# A nanobody against a DUF5675 domain

The target was a DUF5675 domain-containing protein from Planctomycetota, and the sequence used may represent a single domain of it. The site lay along a helix running through D67 to E78 and the loops beside it.

Target sequence: MAAVTKNYRVDGRDDYTLTYQKKWNGTYEIHCSRHPHNPQSRSMNDCHLGSDGKVCVASGKEPRSLDKAKAIGMAFAEGYSHYVRTGIFPNGAKRVNV

Starting nanobody (VHH): EVQLQASGGGLVQPGGSLRLSCAASGIIFSSYLMSWYRQAPGKQREVVATISRTGIPGYQDSVEGRFTISRDMAKNTVYLQMNSLKPEDTAVYFCNALRYGDPLDDYWGQGTQVTVSS

Residues are numbered sequentially along each chain, with no antibody numbering scheme. All structures and outcomes came from computer modelling of the complex, and none was confirmed by experiment.

In the starting model, the binder's CDR3 lay against the target's K68, A71, I72 and neighbouring loops. CDR2 hydrogen-bonded to the target's E78, CDR1 touched M74, A75, G92 and K94, and the binder's framework residue V47 met D67. Each variant was made from the best design so far, called the reference, and compared with it. Edits always refer to the binder.

## CDR3 along the target helix

The edit D106S, in CDR3, lowered the predicted affinity. D106 had formed a salt bridge with the target's K68, and the serine variant could not be placed reliably on the target. Serine is short and uncharged, so the loss of that charge pair was a likely cause.

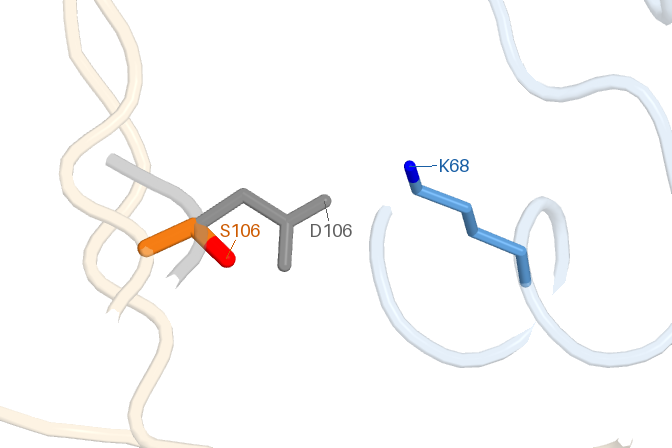
D106S beside the target's K68, with the old side chain in gray, the new one in orange and target residues in blue. The close-ups each come from a single predicted structure, whose polar contacts are dashed; the description keeps to bonds found in a majority of the models.

Combining T50D in CDR2 with L98Y and D105W in CDR3 gave a much lower predicted affinity. T50 had only grazed the target's M74, L98 had rested on A71 and I72, and D105 had no consistent partner. The variant had no dependable binding mode. Either a new charge near methionine or the added aromatic bulk could have interfered, but their effects could not be separated here.

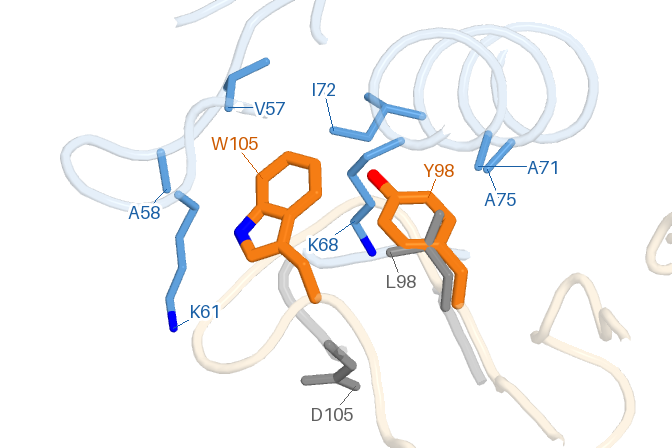
L98Y and D105W with target residues including K61, K68, A71 and I72.

With D106E, predicted affinity fell. Glutamate preserved the negative charge that had paired with the target's K68, yet the model no longer settled on a clear arrangement. Together with the serine result, this suggested that the position needed both a carboxylate and the shorter reach of aspartate.

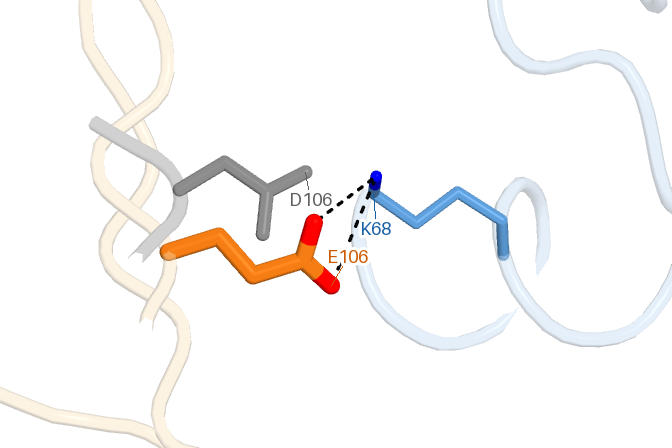
D106E and the target's K68.

## The CDR3 pocket and the CDR2 edge

Predicted affinity dropped sharply with Y100E. This CDR3 tyrosine had occupied a largely nonpolar pocket formed by the target's H48, V55, C56, I72, A75, F76 and F89, and had hydrogen-bonded to the backbone of C56. The glutamate variant's placement was uncertain. Removing the ring and offering a charge to such a pocket would both be expected to be costly.

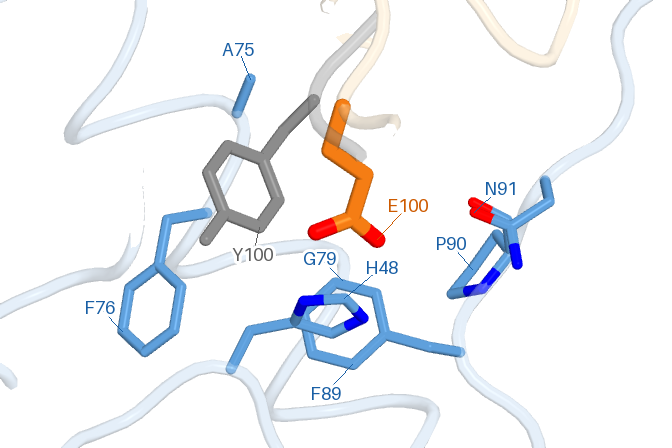
Y100E laid onto the reference pose, near target residues including H48, A75, F76 and F89.

The CDR2 edits S52G, R53Q and T54Q together left predicted affinity about the same, and they were not carried forward. G52 lacked the serine's hydrogen bond to the target's E78. Q53 kept the backbone bond to E78 and leaned on that residue instead of P90. Q54 now bound E78 through its backbone and reached the target's D11, bonding to both its side chain and its backbone. Elsewhere, the binder's T50 settled against M74, while R99 lost contact with A93. The gains and losses apparently balanced, helped perhaps by backbone bonds that require no particular side chain.

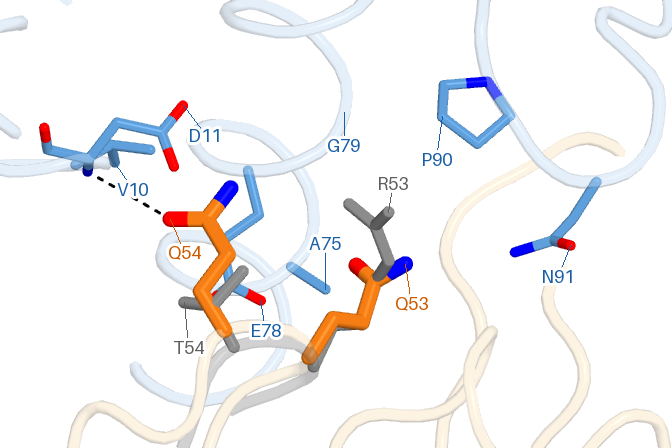
T54Q and R53Q with target residues including D11, E78 and P90.

Y100L brought a far lower predicted affinity and no reliable model of the complex. Leucine is hydrophobic, like most of the pocket, but it lacks tyrosine's broad ring and the hydroxyl that could reach the target's C56 backbone. Nonpolar character alone seemed insufficient.

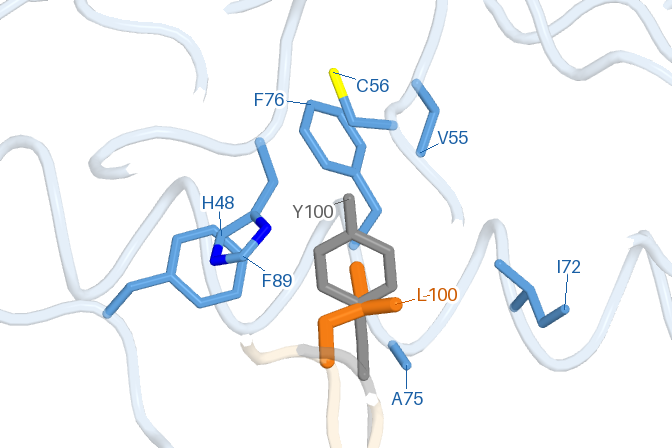
Y100L among the target's H48, V55, C56, I72, A75, F76 and F89.

When T50D, R53P and Y100L were made together, predicted affinity was much lower. No clear binding mode emerged. Proline has no backbone NH to donate, which could have broken R53's bond to the target's E78, and aspartate placed a charge near M74. However, Y100L alone had already caused a large loss, so the cost of the other two edits remained unknown.

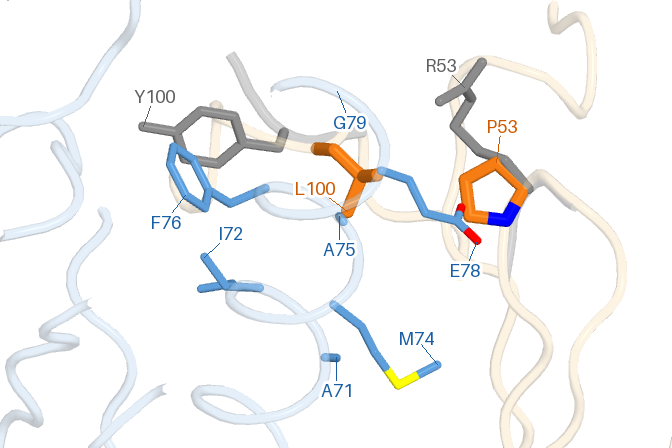
Y100L and R53P laid onto the reference pose, with target residues including I72, A75, F76 and E78.

## CDR2 and the neighbouring CDR3 contacts

The CDR2 edit P57K raised the predicted affinity, and this variant became the reference. Neither the proline nor the lysine contacted the target consistently. The binder's S52 gained contact with the target's M74, while R99 lost its contact with A93. Replacing a rigid proline may have let the loop adjust, although the contacts did not really explain the gain.

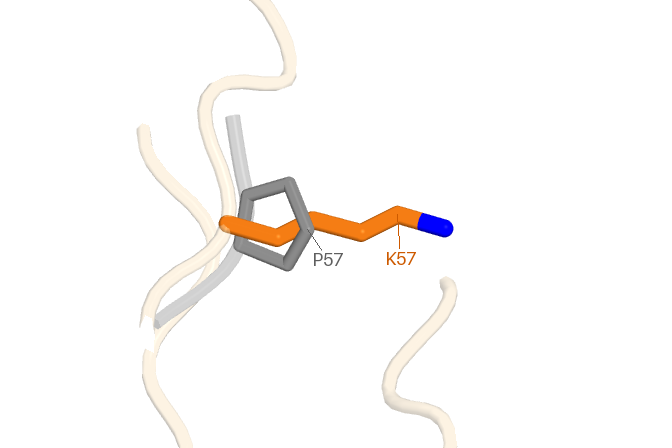
P57K, with no target residue close enough to be drawn.

S52H led to a far lower predicted affinity. In the reference, S52 lay against the target's M74 and hydrogen-bonded to E78, whereas the histidine variant could not be positioned with confidence. Since glycine had been tolerated here alongside other edits, crowding by the imidazole ring seemed a better explanation than loss of the hydroxyl alone.

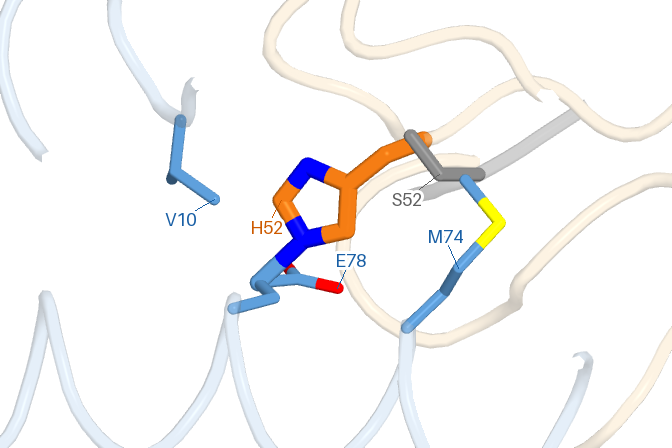
S52H near the target's V10, M74 and E78.

Y100L, now made on the reference carrying K57, lowered the predicted affinity, though less severely than before. This time the complex remained defined. Leucine still touched the target's H48, F76 and F89, but lost V55, C56, I72 and A75, along with the hydrogen bond to the C56 backbone. The smaller side chain appeared to fill only part of the pocket.

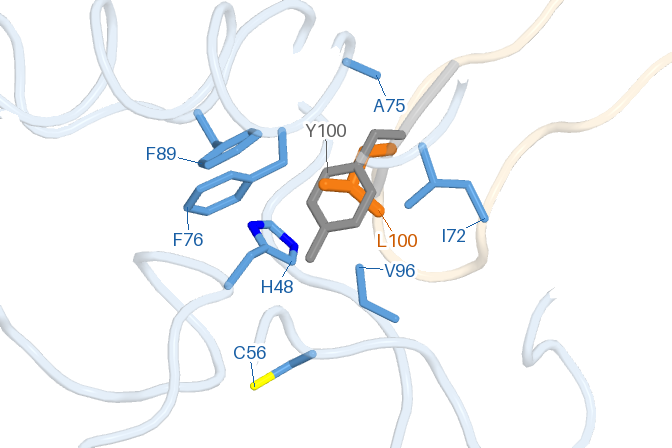
Y100L with target residues including H48, C56, I72, F76 and F89.

For T50W, S52N and Y100L in combination, predicted affinity was far lower and the binding mode unresolved. Besides removing the pocket tyrosine, these edits enlarged two CDR2 side chains near the target's M74, one of which had bonded to E78. The loss exceeded that of Y100L alone on this reference, suggesting an added cost from one or both CDR2 edits.

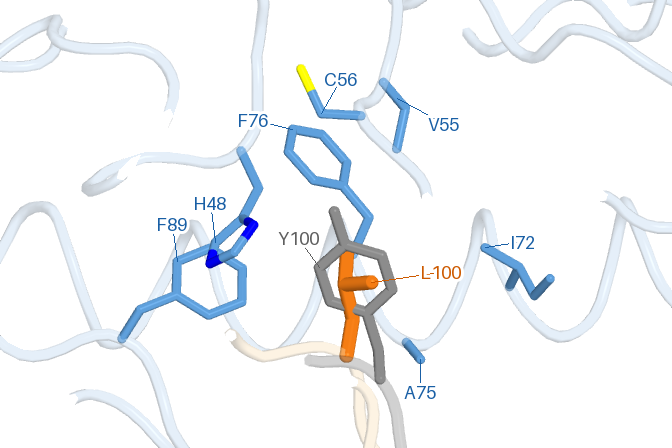
Y100L from the combined variant, among target residues including H48, C56, F76 and F89.

## The CDR3 face and its flanking lysines

On its own, L98Y reduced the predicted affinity greatly. Leucine had fitted against the target's A71 and I72, and with tyrosine the model found no dependable fit. A longer, rigid ring with a polar tip was probably hard to accommodate against this part of the helix. This edit might also have accounted for the earlier loss in combination with T50D and D105W.

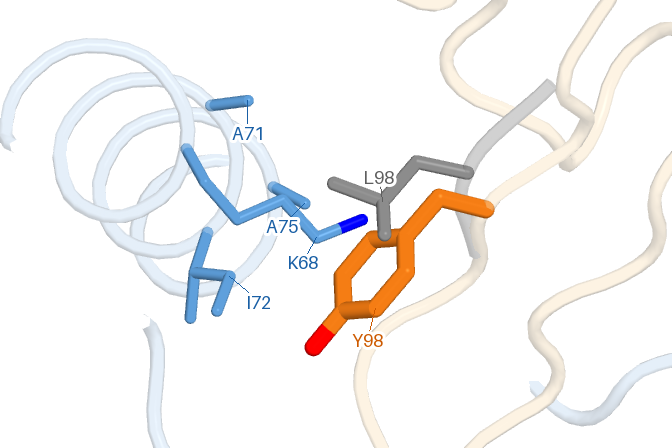
L98Y beside the target's K68, A71, I72 and A75.

A variant with the CDR3 edits N96Q, R99N and Y100L had a much lower predicted affinity. N96 had hydrogen-bonded to the target's K68, R99 had lain against N91, and Y100 had filled the pocket. No trustworthy arrangement replaced these contacts. The loss again exceeded that of Y100L alone, so lengthening residue 96, shortening residue 99, or both probably contributed.

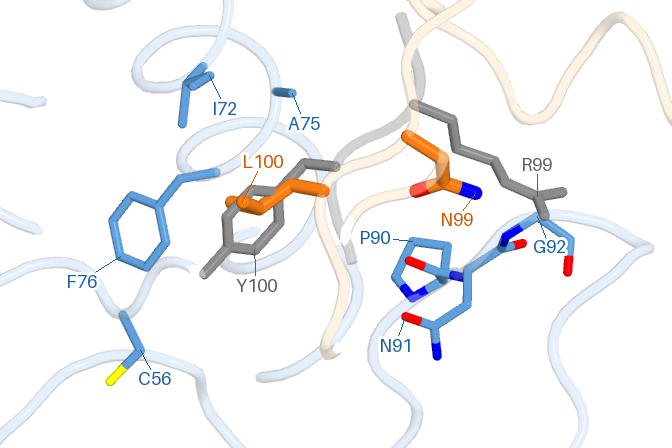
Y100L and R99N with target residues including C56, I72, F76 and N91.

Predicted affinity fell steeply with L98D, and the binder's position became uncertain. Aspartate offered little nonpolar surface to the target's A71 and I72, and its charge would be costly to remove from water. Taken with L98Y, this pointed to a need for a medium-sized aliphatic side chain.

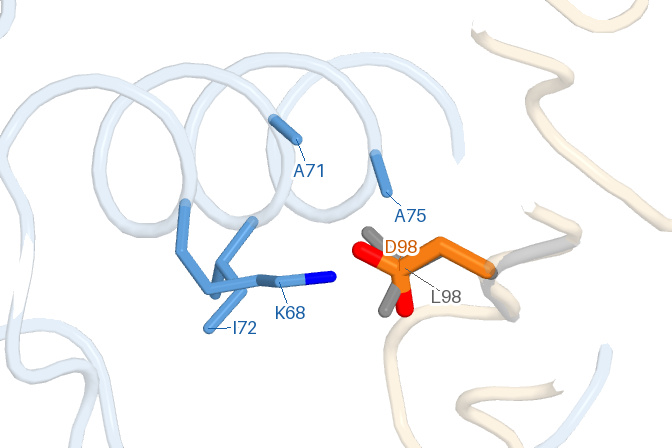
L98D laid onto the reference pose, beside the target's K68, A71, I72 and A75.

The edit Y100D also made the predicted affinity far lower, leaving no well-defined complex. Aspartate was presumably too short to reproduce tyrosine's bond to the target's C56 backbone and too polar for V55, I72, F76 and F89. Like glutamate, it brought a negative charge where an aromatic ring had been.

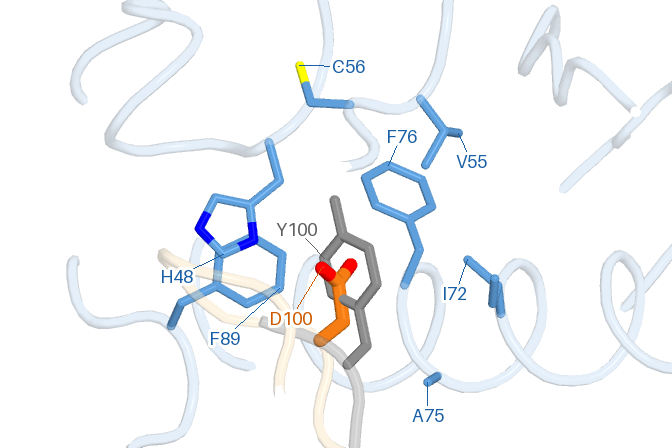
Y100D among the target's H48, V55, C56, I72, A75, F76 and F89.

With P103D in CDR3, predicted affinity was much higher, and the variant became the reference. Proline had no regular partner, whereas aspartate formed a salt bridge with the target's K61. The binder's adjacent L104 now lay against K61 and bonded to it through the backbone, and D102 touched the target's G92. The gain probably reflected both the new charge pair and a loop freed from proline's constraint, extending the interface without giving up existing contacts.

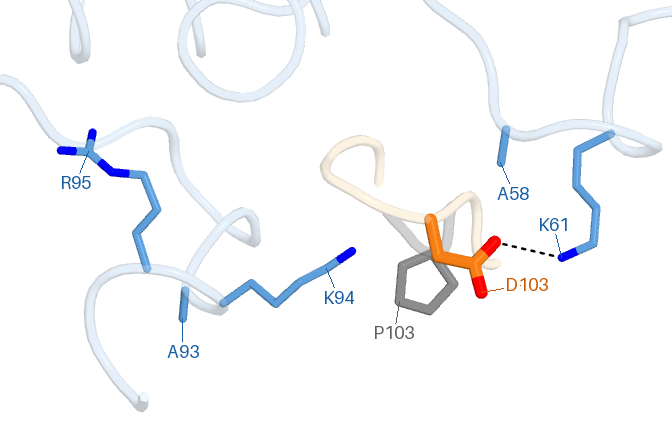
P103D with the target's A58, K61, A93, K94 and R95.

N96K produced a far lower predicted affinity. Asparagine had hydrogen-bonded to the target's K68, and the lysine variant gave no reliable complex. A long, positive side chain cannot accept a hydrogen bond from K68 and would be expected to repel it.

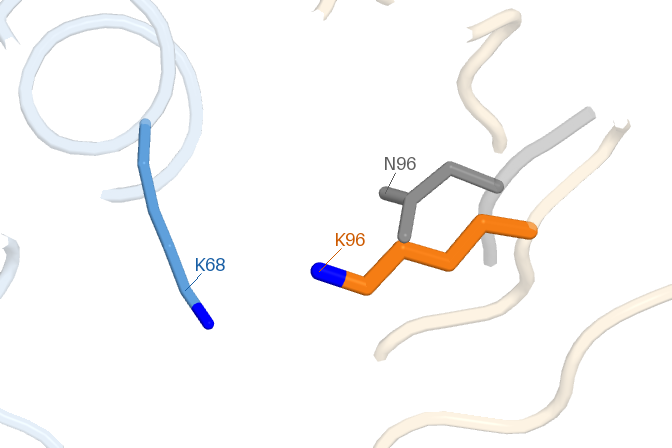
N96K and the target's K68.

## CDR2 against M74 and E78

S52T and G58P in CDR2, together with D105E in CDR3, gave a higher predicted affinity, and all three were carried forward. T52 retained the serine's contact with the target's M74 and its hydrogen bond to E78, and added packing against E78. P58 lay on M74, where glycine had made no lasting contact, while E105 only brushed N91. The binder's T54 gained a backbone bond to E78, and L33 lost contact with M74. Modest additions of nonpolar surface in CDR2 plausibly improved the fit, but no edit could be credited individually.

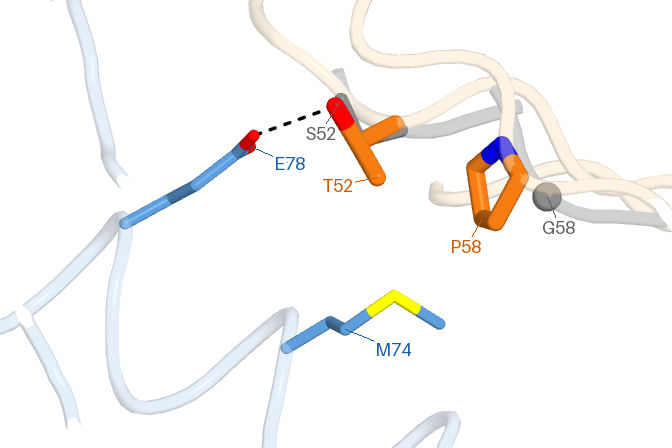
S52T and G58P with the target's M74 and E78.

## The assembled interface

The best design carried S52T, P57K, G58P, P103D and D105E. Its predicted affinity was far higher than that of the starting nanobody, and its interface was modelled with confidence.

Final sequence: EVQLQASGGGLVQPGGSLRLSCAASGIIFSSYLMSWYRQAPGKQREVVATITRTGIKPYQDSVEGRFTISRDMAKNTVYLQMNSLKPEDTAVYFCNALRYGDDLEDYWGQGTQVTVSS

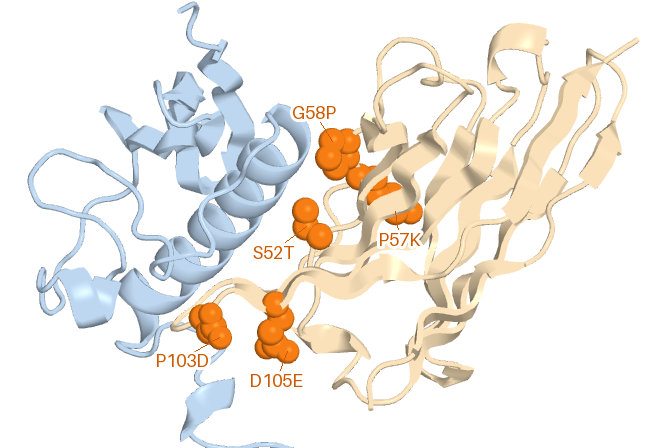
The whole final complex, with the target in pale blue, the binder in pale orange and side chains that differ from the start as orange spheres.

The predictions favored a binder anchored by CDR3. Position 100 needed tyrosine, with its ring in the pocket lined by the target's H48, V55, I72, F76 and F89 and a hydrogen bond to the C56 backbone. Position 98 called for leucine against A71 and I72. The target's lysines were best met by short polar or acidic partners: the binder's N96 and D106 for K68, and D103, supported by the L104 backbone, for K61.

In CDR2, the models favored a small side chain at position 52, hydrogen bonds from positions 52 to 54 to the target's E78, and compact packing on M74. The side chains at 53 and 54 appeared more adaptable, and lysine was preferred to proline at 57 despite making no steady contact. The changes to avoid were acidic residues at 98 or 100, leucine at 100, bulky rings at 52 or 98, a positive charge at 96, and either lengthening or neutralizing D106.